A nanobody at the surface of toxin ParE1/3/4

The starting design was a nanobody modelled against toxin ParE1/3/4 from Rhizobiaceae, with its long CDR3 loop lying across the target's helices and along a strand. Every structure and outcome described here came from prediction, and nothing was measured.

Target sequence: MTDRPVRFTPEANADLTELFDYLAPRAGSTIALKYVRDIHGYCLGFALFPERGFAREDLRPGLRVVGFRRRASIVFQVKDEQVTIIRIFHHGRDVRISEESPTPPRRPPRRRGSSGA

Starting nanobody: EVQLVESGGGVVQPGRSLRLSCAASGFTISESEMHWVRQAPGKGLEWIGNIGSSGYIEYNPSLKSLVTISRDDSTNTLYLQMNSLRAEDTAIYYCARPEEDGGFFQMFYKVKLSWGKGTLVTVSS

Folding the sequences together gives this model.
């Protein structure tokens, strides 16, 4: 098995940007950037060994979820040709606006834009 | 230029322990994510674990009771302690450093690994 490229969805990149925006006023830009860099670098390591965390084949073939330092959950999908980082959830309060469904948010009237889902 | 040199391999009996070293030059290991991997004869690469820039460590779950990763920043050296060695642990052991060529927040990354030459561990009676 050779190295696979790693792709971040637009949503995953937005998740990282939102995490930076959340942390920077609280801990300073230097600390916030380092934390976001650490998560990002961790995700790039999936090119080497993608079989981290828990498999969720029940939801989608190749889907996996891994925790990072108990503060973030990374949802990614492993395929023969690439690894896709789908979402990066920070365990802050913003993800828990719809507290009833921690994994599949069914009623995201404010944060989500539209019809997909 | 980045250079990684593994050492400490050899022939050991089952049940024994062994410590491997990875001497790094051309970069600072405390600023990088460093990995241990191995390749058994006729098999693919198997990830052992990593240590990140902030010192966090993650192990392959099937190996975590048998291995310990550490590093010494003052000597720029990565270590792998292996305990209770079994015949199936016979492999060439490598340290590796992922490299990226792009900036932050790109949608697509090509990831390359810098590898050492490896050190052979043979577990045999």
């Amino acid at each position: 098995m050779t190295d696979r490229p790693v792709r971040f969805t637009p949503e995953a990149n937005a998740d990282l940007t939102e995490l930076f925006d959340y942390l920077a006023p609280r801990a300073g830009s230097t600390i916030a950037l380092k934390y976001v860099r650490d998560i990002h670098g961790y995700c790039l390591g999936f090119a080497l060994f993608p079989e981290r965390g828990f498999a969720r084949e029940d939801l989608r073939p190749g889907l996996r979820v891994v925790g990072f330092r108990r503060r973030a959950s990374i949802v990614f999908q492993v395929k023969d040709e690439q690894v896709t980082i789908i979402r990066i959830f920070h365990h802050g309060r913003d993800v828990r606006i719809s507290e009833e469904s921690p994994t599949p948010p069914r009623r995201p009237p404010r944060r989500r834009g539209s019809s997909g889902a | 230029e980045v250079q990684l040199v593994e050492s400490g391999g050899g022939v050991v009996q089952p049940g024994r322990s062994l410590r491997l070293s990875c001497a790094a030059s051309g970069f600072t290991i405390s600023e990088s994510e460093m990995h241990w991997v191995r390749q058994a004869p006729g098999k693919g690469l198997e990830w052992i674990g990593n240590i990140g820039s902030s010192g966090y460590i993650e192990y392959n779950p099937s190996l975590k009771s048998l291995v310990t990763i550490s590093r010494d920043d003052s000597t720029n050296t990565l270590y792998l302690q292996m305990n209770s060695l079994r015949a199936e642990d016979t492999a060439i052991y490598y340290c590796a450093r992922p490299e990226e060529d792009g900036g932050f927040f790109q949608m697509f990354y090509k990831v390359k690994l810098s590898w050492g030459k490896g050190t052979l561990v043979t577990v045999s009676s």

Numbering runs sequentially along each chain, without an antibody scheme. In CDR3, binder Met107 and Tyr109 paired backbone to backbone with target Phe8 and Val6, while binder Val111 and Leu113 covered target Leu44, Ala47 and Leu48. CDR2 faced target Asp38, Tyr42 and Arg69, and the binder's framework Trp47 rested on target Phe49 and Arg52. Each candidate was made from the best design so far, the parent, and compared with it.

The first candidate combined G52F and F104I. Binder Gly52 had no steady contact, whereas Phe104 lay against target Val36, Arg37 and His40. The pair underperformed in silico and was dropped. No reliable pose emerged, so contacts could not explain the result.

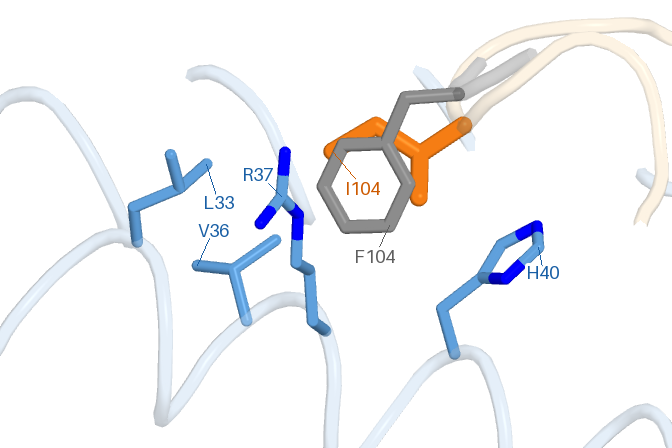
F104I is shown beside target Val36, Arg37 and His40, with the old side chain gray, the new one orange and target residues blue. Each close-up shows one of several predicted models, with close polar atoms joined by dashes; the text follows the consensus of the predictions, so the two can differ.

Next came P98Q and K110R, at CDR3 positions with no lasting hold on the target. This candidate outperformed the parent in silico and replaced it. Binder Gln98 hydrogen-bonded to the backbone of target Gly41 and touched Leu44, while binder Arg110 only grazed target Asp3 and Pro5. The glutamine's new contacts may have outweighed polar contacts lost in CDR2, though neither mutation was tested alone.

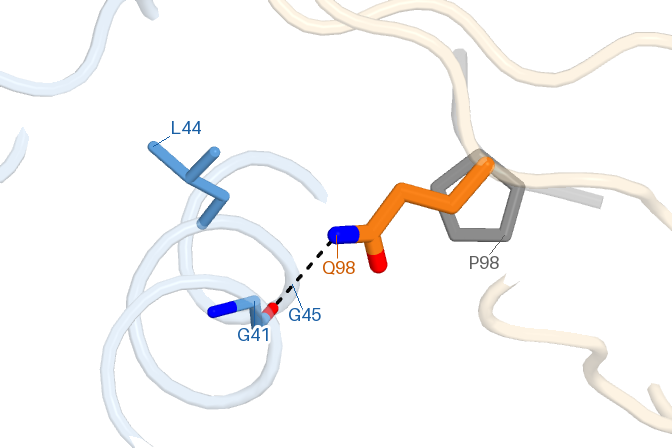
P98Q is shown with target Gly41, Leu44 and Gly45.

S54E and E100V changed binder Ser54, which hydrogen-bonded to target Asp38 and Arg69, and binder Glu100, which leaned on target Leu44. The candidate underperformed computationally. Valine kept the leucine contact, but the new glutamate traded the serine's bonds for a salt bridge to target Lys34 and sat near Asp38. Repulsion between the acids plausibly contributed.

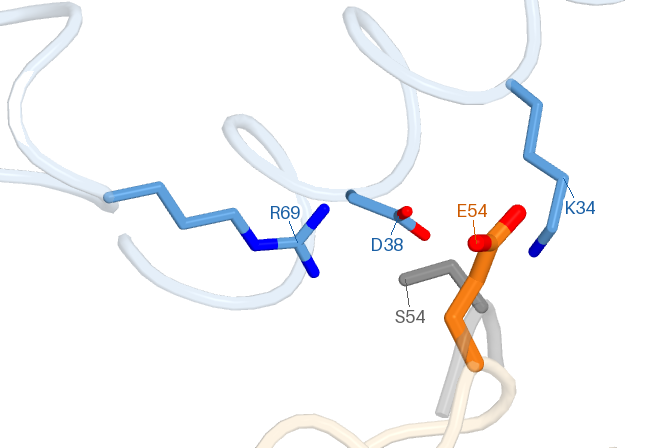
S54E is shown with target Lys34, Asp38 and Arg69.

Y56H alone replaced a CDR2 tyrosine that rested on target Arg69. It underperformed in silico, and the parent stood. The histidine reached target Tyr42, Phe68 and Arg69, but binder Phe105 and Gln106 lost their backbone hydrogen bonds to target Asn13. Broader local contact apparently did not mean a better overall fit.

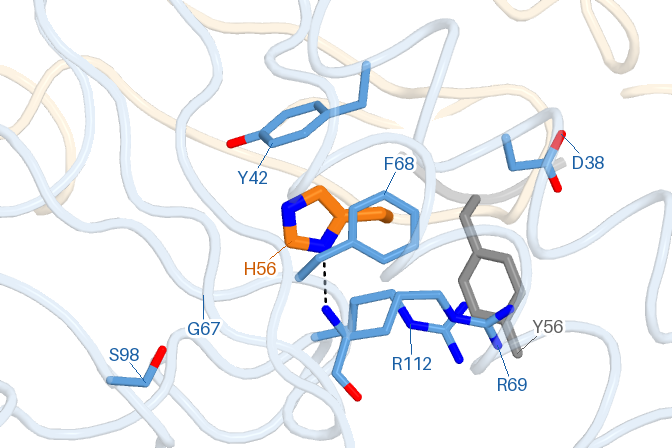
Y56H is shown among target Asp38, Tyr42, Phe68 and Arg69.

S54I was paired with Y109N. Binder Ser54 bonded to target Asp38 and Arg69, while binder Tyr109, besides pairing with the strand, nestled against target Phe8, His40 and Leu44 and hydrogen-bonded to His40. Together the mutations underperformed in silico. Isoleucine spread over more surface without the serine's bonds. Asparagine kept target Val6 and Leu44 but lost Phe8 and His40, and binder Met107 lost its strand pairing. Removing the ring probably loosened this region, although either mutation could have been costly.

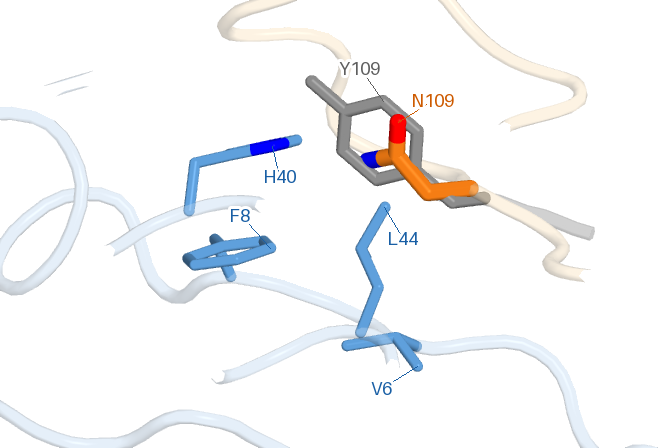
Y109N is shown with target Val6, Phe8, His40 and Leu44.

Y56G and E58V altered CDR2 residues lying against target Arg69 and Tyr42, respectively. The computed result was about level with the parent, which was retained. Glycine scarcely reached the target, while valine met target Tyr42 and Phe68. A gain at one position may have offset a loss at the other.

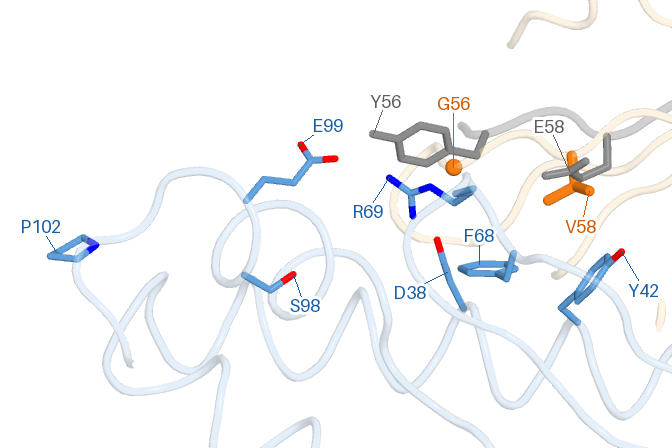
Y56G and E58V are shown with target Asp38, Tyr42, Phe68 and Arg69.

E58A shortened the binder glutamate that touched target Tyr42. It outperformed in silico and was carried forward. Alanine kept that contact, suggesting that a charged group was unhelpful beside the aromatic ring. Binder Phe105 lost its backbone bond to target Asn13, so that loss alone did not decide outcomes.

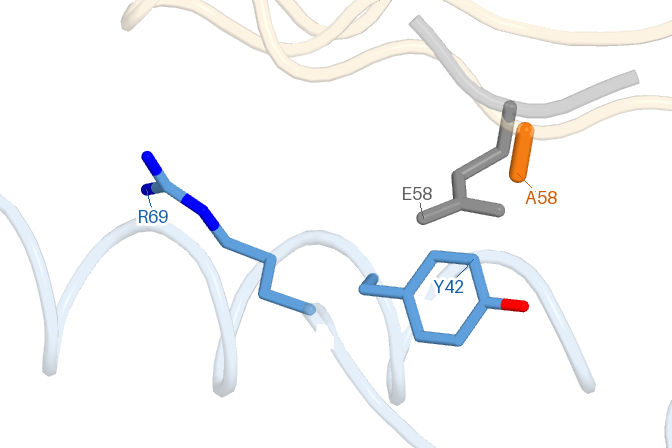
E58A is shown with target Tyr42 and Arg69.

Y56V and M107I followed. Binder Tyr56 now touched target Tyr42, Phe68 and Arg69, and binder Met107 paired with target Phe8 and lay on Pro10. In silico, the candidate underperformed. Valine no longer reached target Tyr42, and isoleucine gave up both methionine contacts, merely brushing target Val6 and Arg7. Either loss might have mattered.

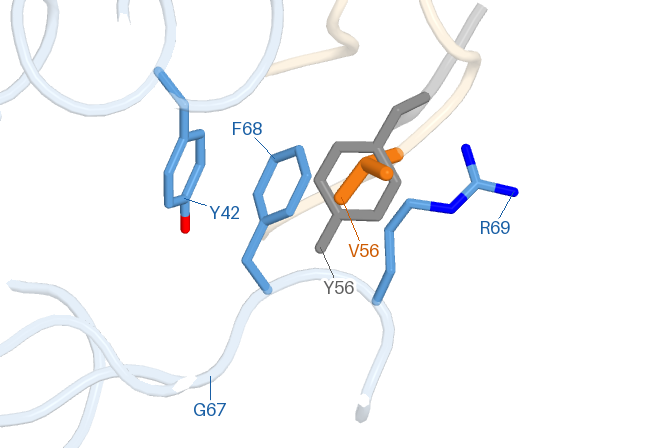
Y56V is shown with target Tyr42, Phe68 and Arg69.

M107P changed only that methionine, the partner of target Phe8 and Pro10. It roughly matched the parent in silico and was not kept. Proline just skimmed target Arg7, implying that the methionine's contacts were dispensable and casting some suspicion on Y56V in the preceding pair.

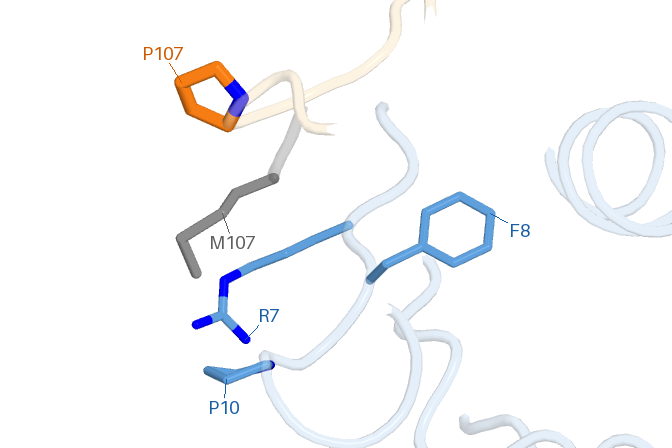
M107P is shown with target Arg7, Phe8 and Pro10.

G52F was then tried alone, at the CDR2 glycine that still lacked a steady contact. Having outperformed in silico, it became the parent. The new ring settled against target Asp38, Tyr42 and Phe68, while binder Ala58 lost its contact with that tyrosine. Phenylalanine probably filled space that glycine had left empty.

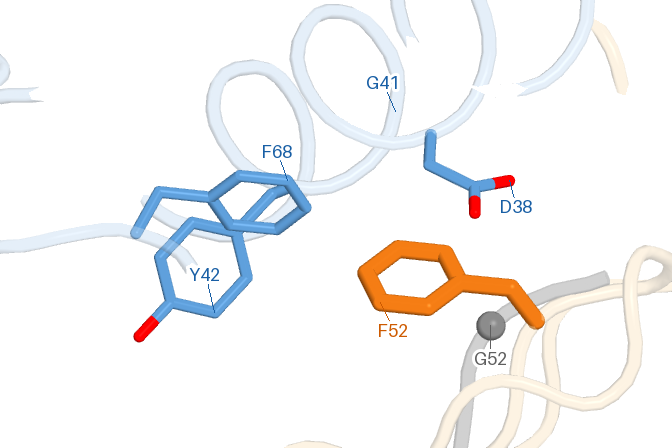
G52F is shown with target Asp38, Gly41, Tyr42 and Phe68.

Q98R and F104I replaced binder Gln98, bonded to the backbone of target Gly41, and binder Phe104, then touching target Leu33, Arg37 and His40. The combination outperformed the parent in silico, and both mutations were kept. Arginine lay against target Leu44 without the hydrogen bond, and isoleucine retained target Arg37 and His40. Binder Phe52 and Ala58 gained contacts with target Gly41 and Tyr42, respectively, perhaps reflecting closer seating, though neither mutation could be credited alone. G52F and F104I, unfavorable together at the start, now coexisted, which suggested that their effect depended on the surrounding sequence.

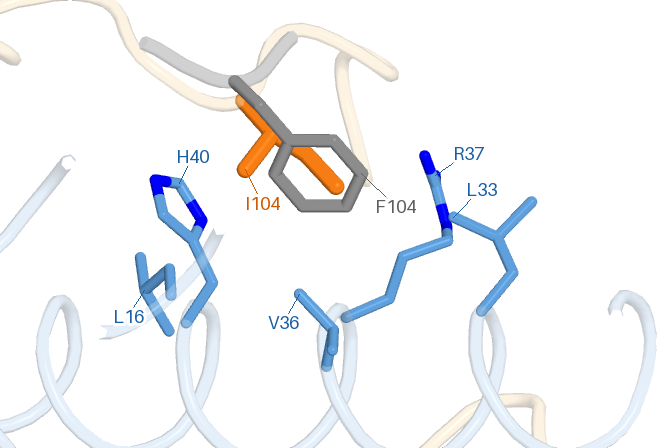
F104I is shown with target Leu33, Val36, Arg37 and His40.

F108Y added a hydroxyl to a CDR3 ring in faint contact with target Val6, Arg7 and Gln82. The prediction was essentially unchanged, and the parent stayed. Tyrosine rested on target Pro5, apparently too peripheral a contact to matter.

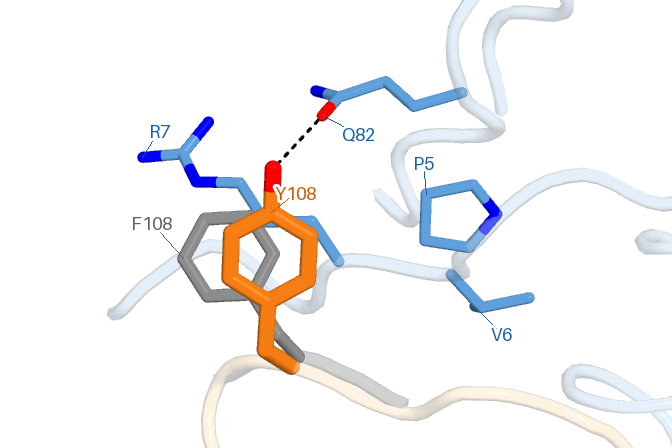
F108Y is shown with target Pro5, Val6, Arg7 and Gln82.

Y56H was next joined by D101P. Binder Tyr56 lay on target Phe68 and Arg69, and binder Asp101 had no consistent partner. This candidate underperformed in silico. Proline reached target Leu44, but histidine lost target Phe68, and binder Phe52 lost target Gly41. Poorer CDR2 packing was a likely cause.

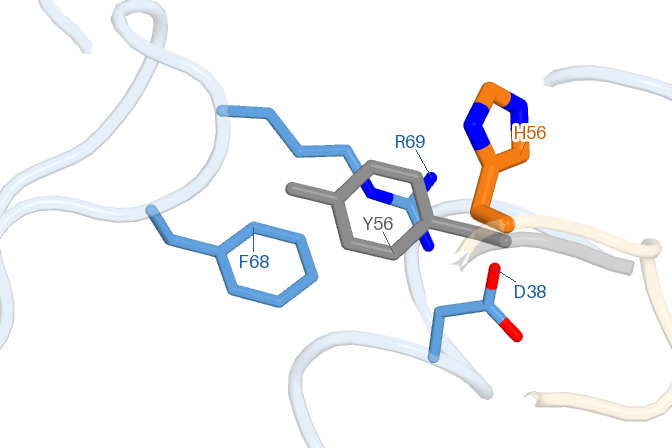
Y56H is shown with target Asp38, Phe68 and Arg69.

Q106G and M107P altered CDR3 neighbors whose backbones bonded to target Asn13 and Phe8, with the methionine also touching target Pro10. The candidate ran about even with the parent in silico and was set aside. Both backbone bonds survived, suggesting that the main chain mattered more here than the side chains.

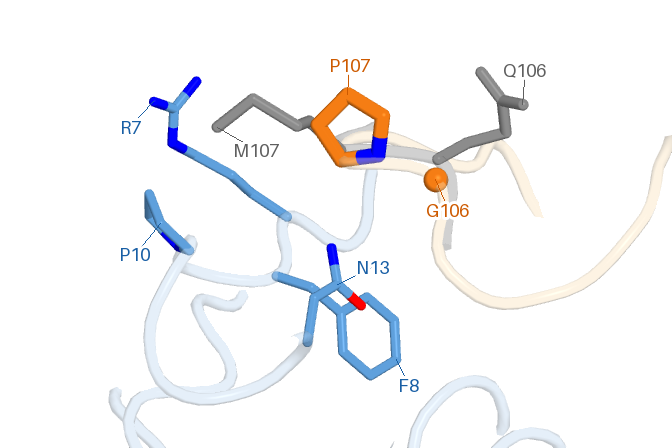
M107P and Q106G are shown with target Arg7, Phe8, Pro10 and Asn13.

Y56H was also combined with L113I. Binder Tyr56 contacted target Phe68 and Arg69, and binder Leu113 contacted target Leu48. The pair underperformed the parent in silico. Isoleucine preserved its contact and histidine hydrogen-bonded to target Arg69, but the histidine again missed Phe68, and binder Phe52 again lost target Gly41. The repeated pattern pointed toward the histidine.

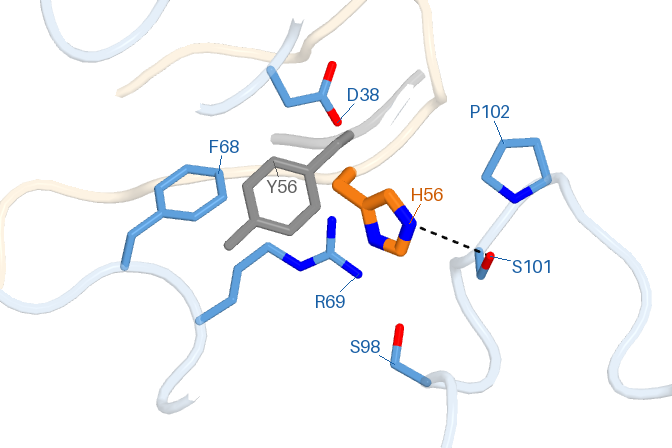
Y56H is shown near target Asp38, Phe68 and Arg69.

The best design was therefore the candidate that introduced Q98R and F104I. Relative to the start it carried G52F, E58A, P98R, F104I and K110R, and it outperformed the start by a wide margin in silico, with a confidently predicted interface.

Final nanobody: EVQLVESGGGVVQPGRSLRLSCAASGFTISESEMHWVRQAPGKGLEWIGNIFSSGYIAYNPSLKSLVTISRDDSTNTLYLQMNSLRAEDTAIYYCARREEDGGIFQMFYRVKLSWGKGTLVTVSS

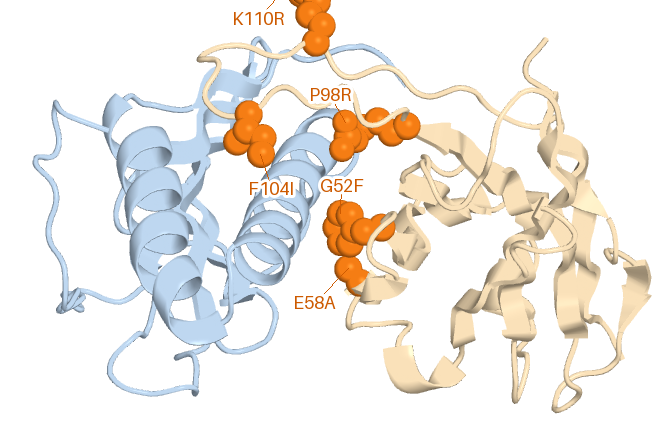
The final complex is shown with the target pale blue, the binder pale orange and side chains that differ from the start as orange spheres.

Against this target, the predictions favored a CDR3 that paired with the strand at target Val6 and Phe8, with binder Tyr109 reaching target His40 and Leu44. Nonpolar side chains at binder positions 104, 105, 111 and 113 covered the helices. Binder Arg98 lay on target Leu44 and binder Arg110 formed a salt bridge with target Asp3, though neither contribution was isolated. Binder positions 106 to 108 tolerated some change without benefit.

In CDR2, the predictions favored phenylalanine at position 52 against target Tyr42 and Phe68, a small uncharged residue at binder position 58, binder Ser54 bonding to target Asp38, and binder Tyr56 across target Phe68 and Arg69. They disfavored histidine at binder position 56 and, on the weaker evidence of paired mutations, valine there, an acidic or bulky nonpolar residue at 54, and loss of the aromatic ring at 109.